# Mutating an antibody against the IntB core-binding domain

The target is the core-binding domain of IntB, a putative protein from Escherichia coli. The site spans two helices and the lysine-bearing loop between them.

Target sequence: RTFKEVAIEWHGTNKKWSEDHAHRVLKSLEDNLFAALGERNIAELKTRDLLAPIKAVEMSGRLEVAARLQQRTTAIMRYAV

Starting antibody Fv: VH: EVKLHQSGAELVNPGASVKISCKAPGYWFTAFFIEWVKQRPGHGLEWIGEILPAVGLTNYNEKFKDKATFTADTSSNTAYMQLSSLTSDDSAVYYCAKRMNGYWGQGTTVTVSS VL: DIELTQSPSSMYASLGERVTITCKASQDIDDNLNWFQQKPGKSPKTLIYHADKLADGVPSRFSGSGSGQDYSLIISSLEFEDMGIYYCLQFDDLPFTFGGGTKLELK

Predicted starting complex, target first:
Amino acid sequence: RTFKEVAIEWHGTNKKWSEDHAHRVLKSLEDNLFAALGERNIAELKTRDLLAPIKAVEMSGRLEVAARLQQRTTAIMRYAV
Amino acid sequence: EVKLHQSGAELVNPGASVKISCKAPGYWFTAFFIEWVKQRPGHGLEWIGEILPAVGLTNYNEKFKDKATFTADTSSNTAYMQLSSLTSDDSAVYYCAKRMNGYWGQGTTVTVSS
Amino acid sequence: DIELTQSPSSMYASLGERVTITCKASQDIDDNLNWFQQKPGKSPKTLIYHADKLADGVPSRFSGSGSGQDYSLIISSLEFEDMGIYYCLQFDDLPFTFGGGTKLELK
């Protein structure tokens, strides 16, 4: 299973979110994570692979976005187990 | 202000099958669960199940597992529900909805002739 | 399956009256409950999501409350356009289930 497939499943299970929040979460994952991680086999991803795109966001000065991405990446990986 | 568009009414013979479509405008259609709901007079609303089109994940209400089959065409942003082996009990209005807290389709009336 | 019992099954109310509709779940559903309004010949419309959150475009006279097993939909001052059938839905556990509905008619 790819990271993108698992992330989309995880996102879909969060049915308590408003429509707008759900859209913003998914857009953030697409814009910041899927180019680097989306097609990767989730079982083969290492901690440094997960952190690389998040650090790129952090280095761009978007610290709050990077913090949220780290929290969501952790939730996605926990969902995958 | 209906955001989902369903296919038109169907009049069908007992034992036949029918396929209802649900099309959503928008880039993100395939990444959200599409929910299917049945409504008969005197029976209220019943959840049939759901599909997450981007990954093909389906969850069926056990009551409808042998009745309904969900598919989707991600290139056309369309989800489908096929109802098989139709009986008079399948005569109802069928709805699709996005995420159960989003917008609902306009409904598709299925009438099984007796 | 989680059963939702709505009360009352039908009622009459006057314009300007405060209306309360209840939904009792057979187990704790952790605020995973939505409220819908359905007018004759129309599809359901989401009013309240996640027990107490007002959906976009819904008038502020609608509110939701409750926790655990006991939930309420409140219309603070009834208007003519509020006539219809109201349903609760739980999404805590599969299969998702609806209440039996509450028909609201003008007195």

H: and L: mark the antibody's heavy and light chains, target residues have no prefix, and numbering is sequential along each chain. All structures and binding outcomes here are computed, with no experiment behind them. Each mutant is built on and compared with the working design, the best so far.

## L:His50 to Phe, L:Phe91 to Glu

Does this pair compromise binding relative to the starting design? Yes, predicted binding suffers badly.

Originally both rings rest against Lys16, and L:Phe91 also meets Lys15. Glutamate might seem to suit lysines, but the mutant has no reliable pose, hinting that packing along their hydrocarbon stems matters more here.

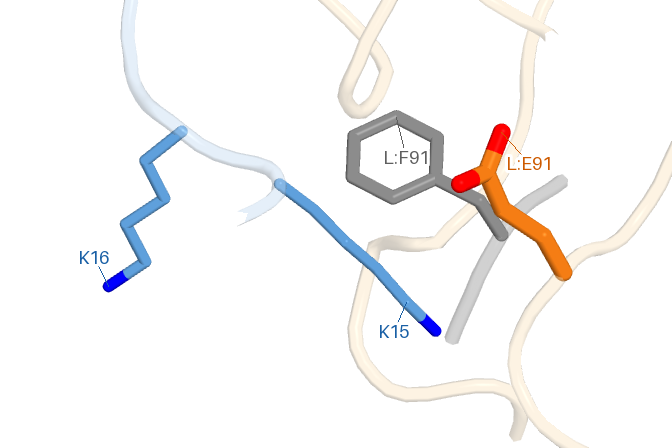
L:Phe91 to Glu beside Lys15 and Lys16, with the old side chain gray, the new one orange and target residues blue. These views use one predicted model apiece and draw its polar contacts as dashes; the text goes by what most predictions agree on, which may be fewer bonds.

## H:Trp28 to Tyr, H:Leu57 to Lys

How is binding affected by these mutations? Positively, in the prediction, and both enter the working design.

H:Tyr28 keeps tryptophan's contacts with His23 and Leu26, gives up Lys27, and trades packing on Glu30 for a hydrogen bond. H:Lys57 touches Glu9 as leucine did, now with a complementary charge. Either mutation could explain the gain.

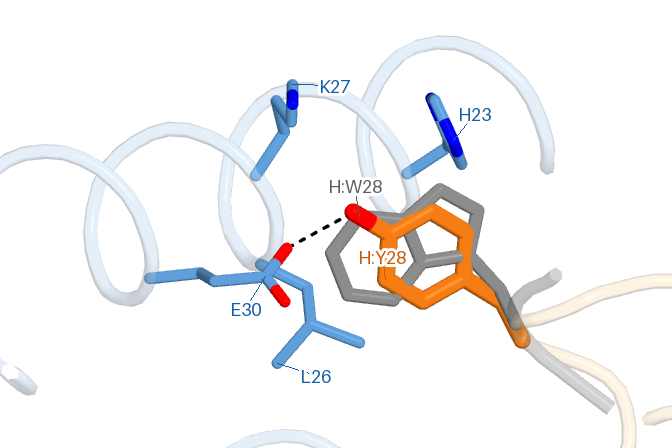
H:Trp28 to Tyr among His23, Leu26, Lys27 and Glu30.

## L:Tyr49 to Asn, L:Phe91 to Tyr

Does this pair favour binding or disfavour it? It disfavours predicted binding.

L:Tyr91 preserves the packing on Lys15 and Lys16, while the shorter L:Asn49 loses Trp17 and Ser18. That missing ring is the likelier cause.

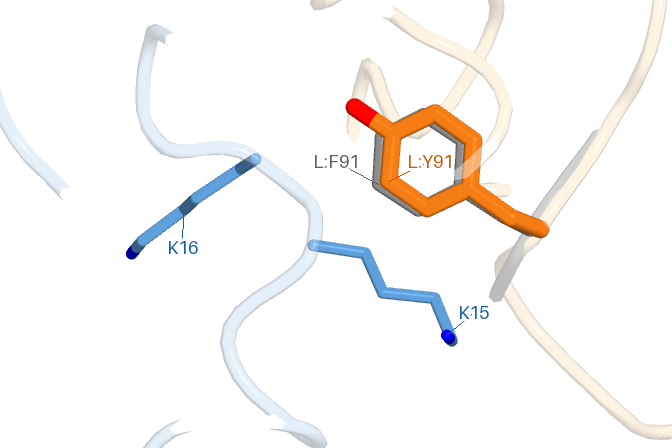
L:Phe91 to Tyr beside Lys15 and Lys16.

## H:Tyr27 to Arg, H:Phe33 to Asp, H:Arg99 to Glu

Could these charge changes cost the antibody some grip? Yes, the modelled grip loosens greatly.

No dependable pose emerges. The mutations remove the residues that hydrogen-bond to Glu30 (H:Tyr27), cover Gly12 (H:Phe33) and hydrogen-bond to the Asn14 and Trp17 backbone (H:Arg99). Their effects cannot be separated.

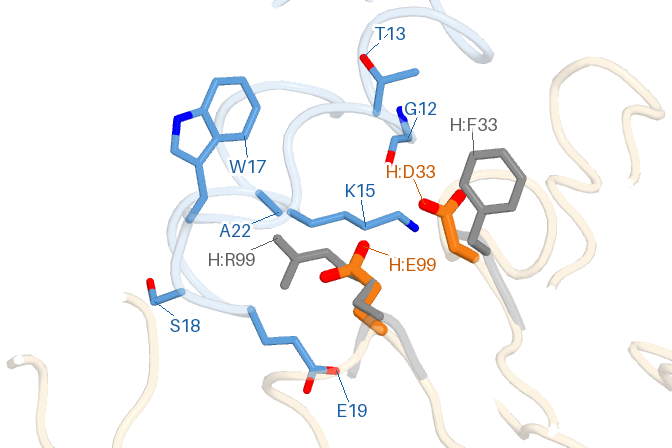
H:Arg99 to Glu and H:Phe33 to Asp, overlaid on the earlier pose near Gly12, Trp17 and Glu19.

## L:Tyr49 to Ser, L:Phe91 to Leu

Is there any binding benefit from these smaller side chains? None, they are a large predicted liability.

L:Ser49 loses Trp17 and Ser18, and L:Leu91 only grazes Lys15 where phenylalanine met both loop lysines. The lost aromatic surface apparently outweighs a new salt bridge from H:Arg99 to Glu19.

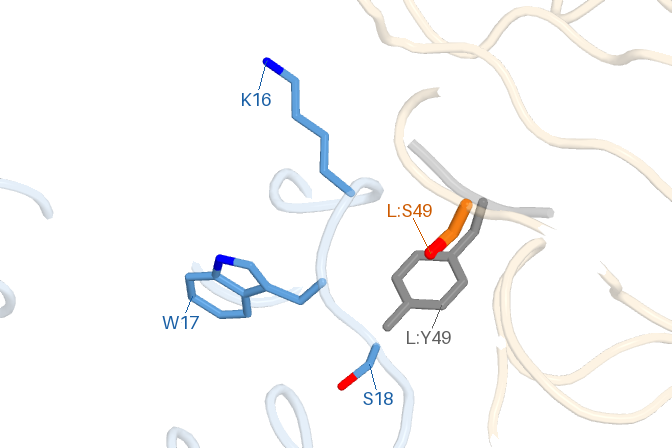
L:Tyr49 to Ser near Lys16, Trp17 and Ser18.

## H:Phe32 to Tyr, H:Phe33 to Gln, H:Asn101 to Phe

Does this trio compromise binding relative to the working design? Yes, severely, by prediction.

H:Tyr32 keeps His11 and exchanges Ala22 for Leu26, while H:Gln33 stays on Gly12 and adds a backbone hydrogen bond. H:Phe101, however, cannot make asparagine's hydrogen bonds to the Lys15 and Trp17 backbone. Other loop contacts also disappear, suggesting that the damage lies there.

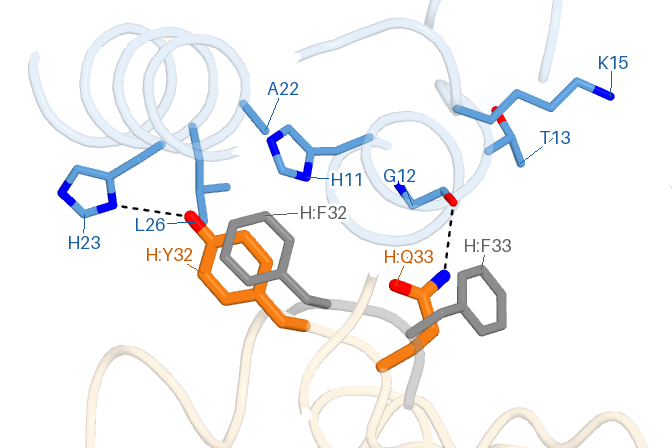
H:Phe32 to Tyr and H:Phe33 to Gln near His11, Gly12, Ala22 and Leu26.

## H:Phe32 to Tyr, H:Arg99 to Phe

How does binding respond to this pair? Very negatively, as computed.

H:Tyr32 retains His11 and Ala22, but H:Phe99 lacks arginine's donors for the Asn14 and Trp17 backbone. The antibody shifts, and H:Asn101 loses its hydrogen bonds too. New light-chain contacts with Lys16 seem unable to compensate.

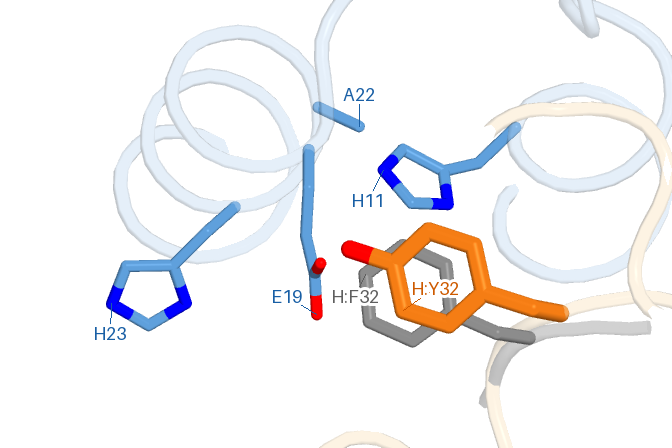
H:Phe32 to Tyr near His11, Glu19, Ala22 and His23.

## H:Tyr27 to His, H:Glu35 to Ile, L:Phe91 to Ile

Do these mutations favour binding or disfavour it? They strongly disfavour it in the model.

H:His27 loses Glu30. Uncharged H:Ile35 gives up a salt bridge to Lys15, and in the shifted pose so does H:Glu50. L:Ile91 holds Lys15 but not Lys16. Depriving Lys15 of both acidic partners is probably costly.

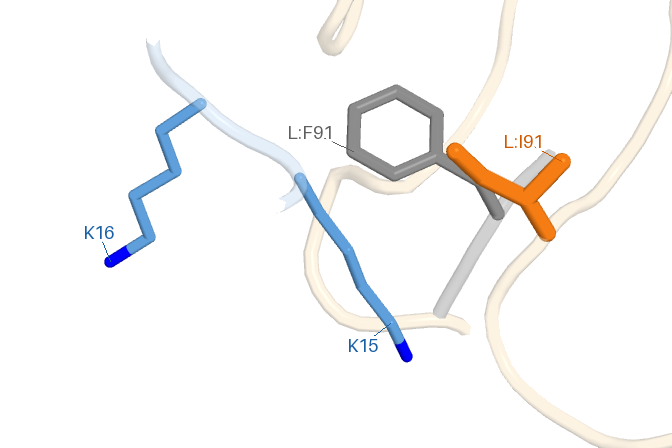
L:Phe91 to Ile beside Lys15 and Lys16.

## H:Tyr28 to Arg, H:Phe33 to Asn

Could this pair weaken the antibody's grip? Yes, the predicted grip loosens.

H:Arg28 forms a salt bridge with Glu30, but abandons His23 and Leu26 and approaches the positive Lys27. H:Asn33 replaces packing on Gly12 with a backbone hydrogen bond. Polar contacts appear to be poor substitutes for these rings.

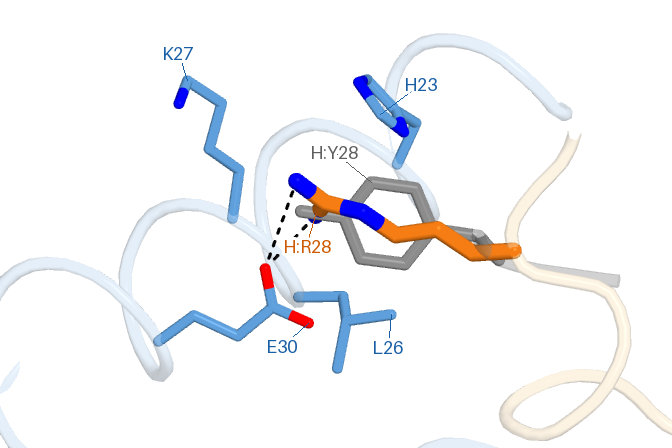
H:Tyr28 to Arg among His23, Leu26, Lys27 and Glu30.

## L:His50 to Tyr, L:Phe91 to Leu

Does binding benefit from these mutations? No, they are a major liability in the prediction.

L:Tyr50 still lies against Lys16, but L:Leu91 swaps packing on both lysines for a backbone hydrogen bond with Lys15. The heavy-chain salt bridges to Lys15 vanish, so phenylalanine may help position that lysine.

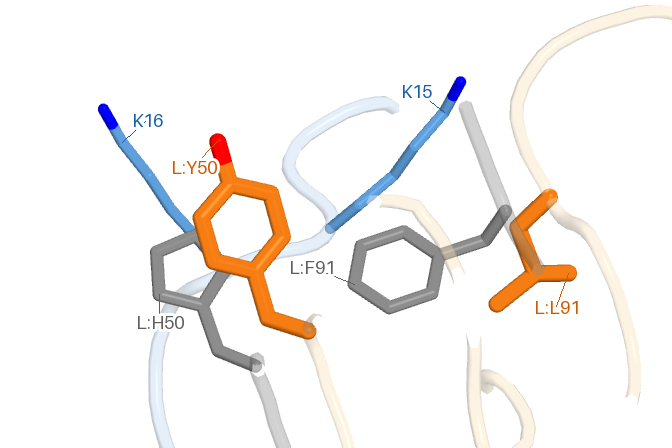
L:Phe91 to Leu and L:His50 to Tyr beside Lys15 and Lys16.

## H:Phe33 to Asn, H:Arg99 to Phe

Does this combination compromise binding? Yes, computed binding falls sharply.

Without the ring over Gly12 or arginine's hydrogen bonds to the loop, no convincing pose is found. Both mutations appear in earlier unsuccessful mutants, though neither is tested alone.

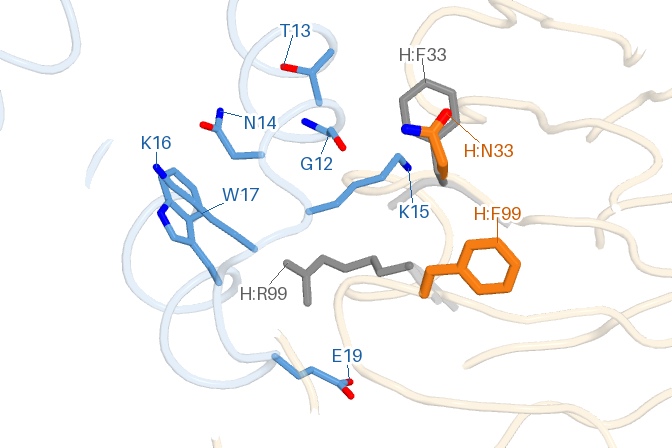
H:Arg99 to Phe and H:Phe33 to Asn, overlaid on the earlier pose near Gly12, Asn14 and Trp17.

## H:Ala31 to Tyr, H:Phe32 to Tyr

How is binding affected by these adjacent tyrosines? Positively, as modelled, and both join the working design.

Alanine only brushes Ile8, His11 and Leu26, whereas H:Tyr31 settles against Ile8 and Leu26 and hydrogen-bonds to Lys4. H:Tyr32 keeps His11 and moves from Ala22 to Leu26. Elsewhere, H:Tyr28 gains packing on Glu30 and H:Leu52 loses Glu9. Filling spare room beside the helices plausibly explains the gain.

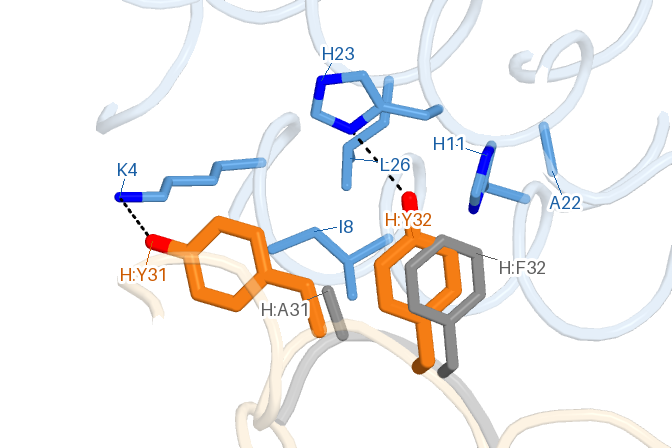
H:Ala31 to Tyr and H:Phe32 to Tyr near Lys4, Ile8, His11 and Leu26.

## H:Gly102 to Thr, L:Asn32 to Leu, L:Ala55 to Lys

Does this trio favour binding or disfavour it? It is predicted to disfavour it.

Replacing residues with only glancing contacts, H:Thr102 meets Glu19 and L:Leu32 meets Lys15 and Lys16. L:Lys55, like alanine, makes no lasting contact. Both Lys15 salt bridges and the H:Arg99 bond to Trp17 disappear, probably outweighing the additions.

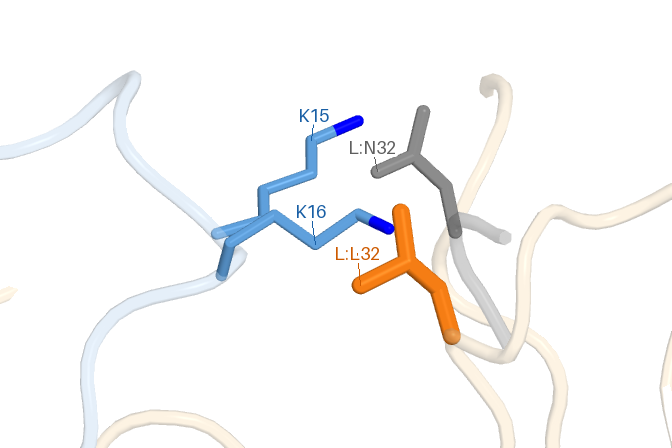
L:Asn32 to Leu beside Lys15 and Lys16.

## H:Met100 to Pro, L:Ala55 to Lys, L:Asp93 to Glu

Could these mutations cost some grip? No, the predicted grip tightens, and the working design takes all three.

None of the old residues steadily touches the target. Now H:Pro100 rests on Lys15 and L:Lys55 forms a salt bridge with Glu19, while L:Glu93 stays unengaged. The previous mutant has L:Lys55 without this bridge, so context seems to matter, perhaps through proline stiffening its loop.

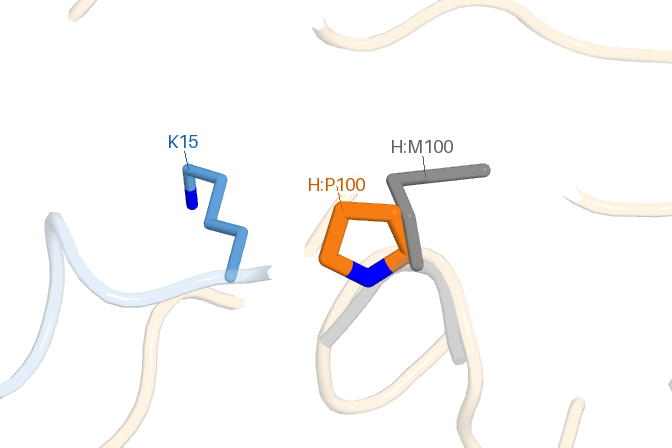
H:Met100 to Pro beside Lys15.

## H:Leu52 to Lys, H:Val55 to Arg

Is there any binding benefit from these positive charges? None, they carry a heavy predicted penalty.

Both original residues pack against Ile8, and H:Val55 also against Glu5. Despite nearby glutamates, the mutant cannot be placed reliably, suggesting that Ile8 needs nonpolar neighbours.

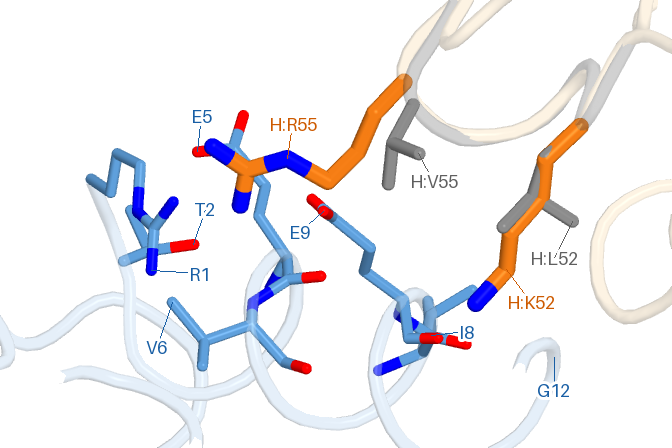
H:Leu52 to Lys and H:Val55 to Arg, overlaid on the earlier pose near Glu5, Ile8 and Glu9.

## The resulting design and the target's preferences

The best design carries H:Trp28 to Tyr, H:Ala31 to Tyr, H:Phe32 to Tyr, H:Leu57 to Lys, H:Met100 to Pro, L:Ala55 to Lys and L:Asp93 to Glu. Its interface is confidently modelled, and its predicted binding is far better than at the start.

Final sequence: VH: EVKLHQSGAELVNPGASVKISCKAPGYYFTYYFIEWVKQRPGHGLEWIGEILPAVGKTNYNEKFKDKATFTADTSSNTAYMQLSSLTSDDSAVYYCAKRPNGYWGQGTTVTVSS VL: DIELTQSPSSMYASLGERVTITCKASQDIDDNLNWFQQKPGKSPKTLIYHADKLKDGVPSRFSGSGSGQDYSLIISSLEFEDMGIYYCLQFDELPFTFGGGTKLELK

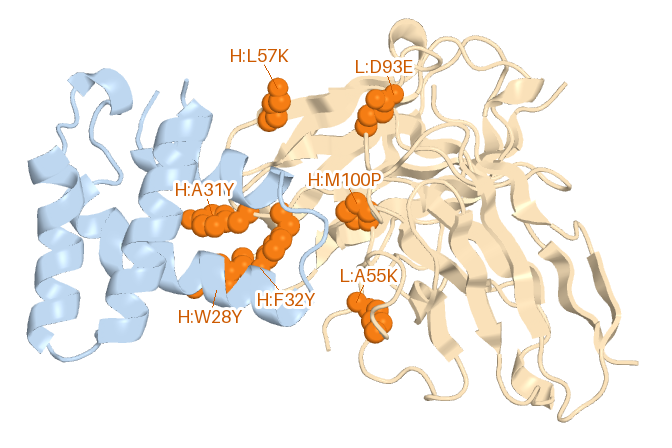
The final complex, with the target pale blue, the antibody pale orange and mutated side chains as orange spheres.

Because the mutations come in groups, individual roles remain inferences. Along the helices, the predictions favour rings that pack and can also hydrogen-bond: H:Tyr27 and H:Tyr28 at Glu30, and H:Tyr31 at Lys4 and Ile8. They also favour aromatic H:Tyr32 and H:Phe33 over His11 and Gly12, and nonpolar H:Leu52 and H:Val55 against Ile8.

Around the loop, they favour acidic H:Glu35 and H:Glu50 for Lys15, with L:Phe91, L:Phe96 and H:Pro100 alongside it. The preferred design also keeps aromatic L:Tyr49 at Ser18, the donors H:Arg99 and H:Asn101 for the backbone, and positive H:Lys98 and L:Lys55 for Glu19.

The predictions disfavour replacing interface rings with small or charged side chains, putting charges against Ile8, and gaining contacts at the expense of the Lys15 salt bridges or the loop's backbone hydrogen bonds.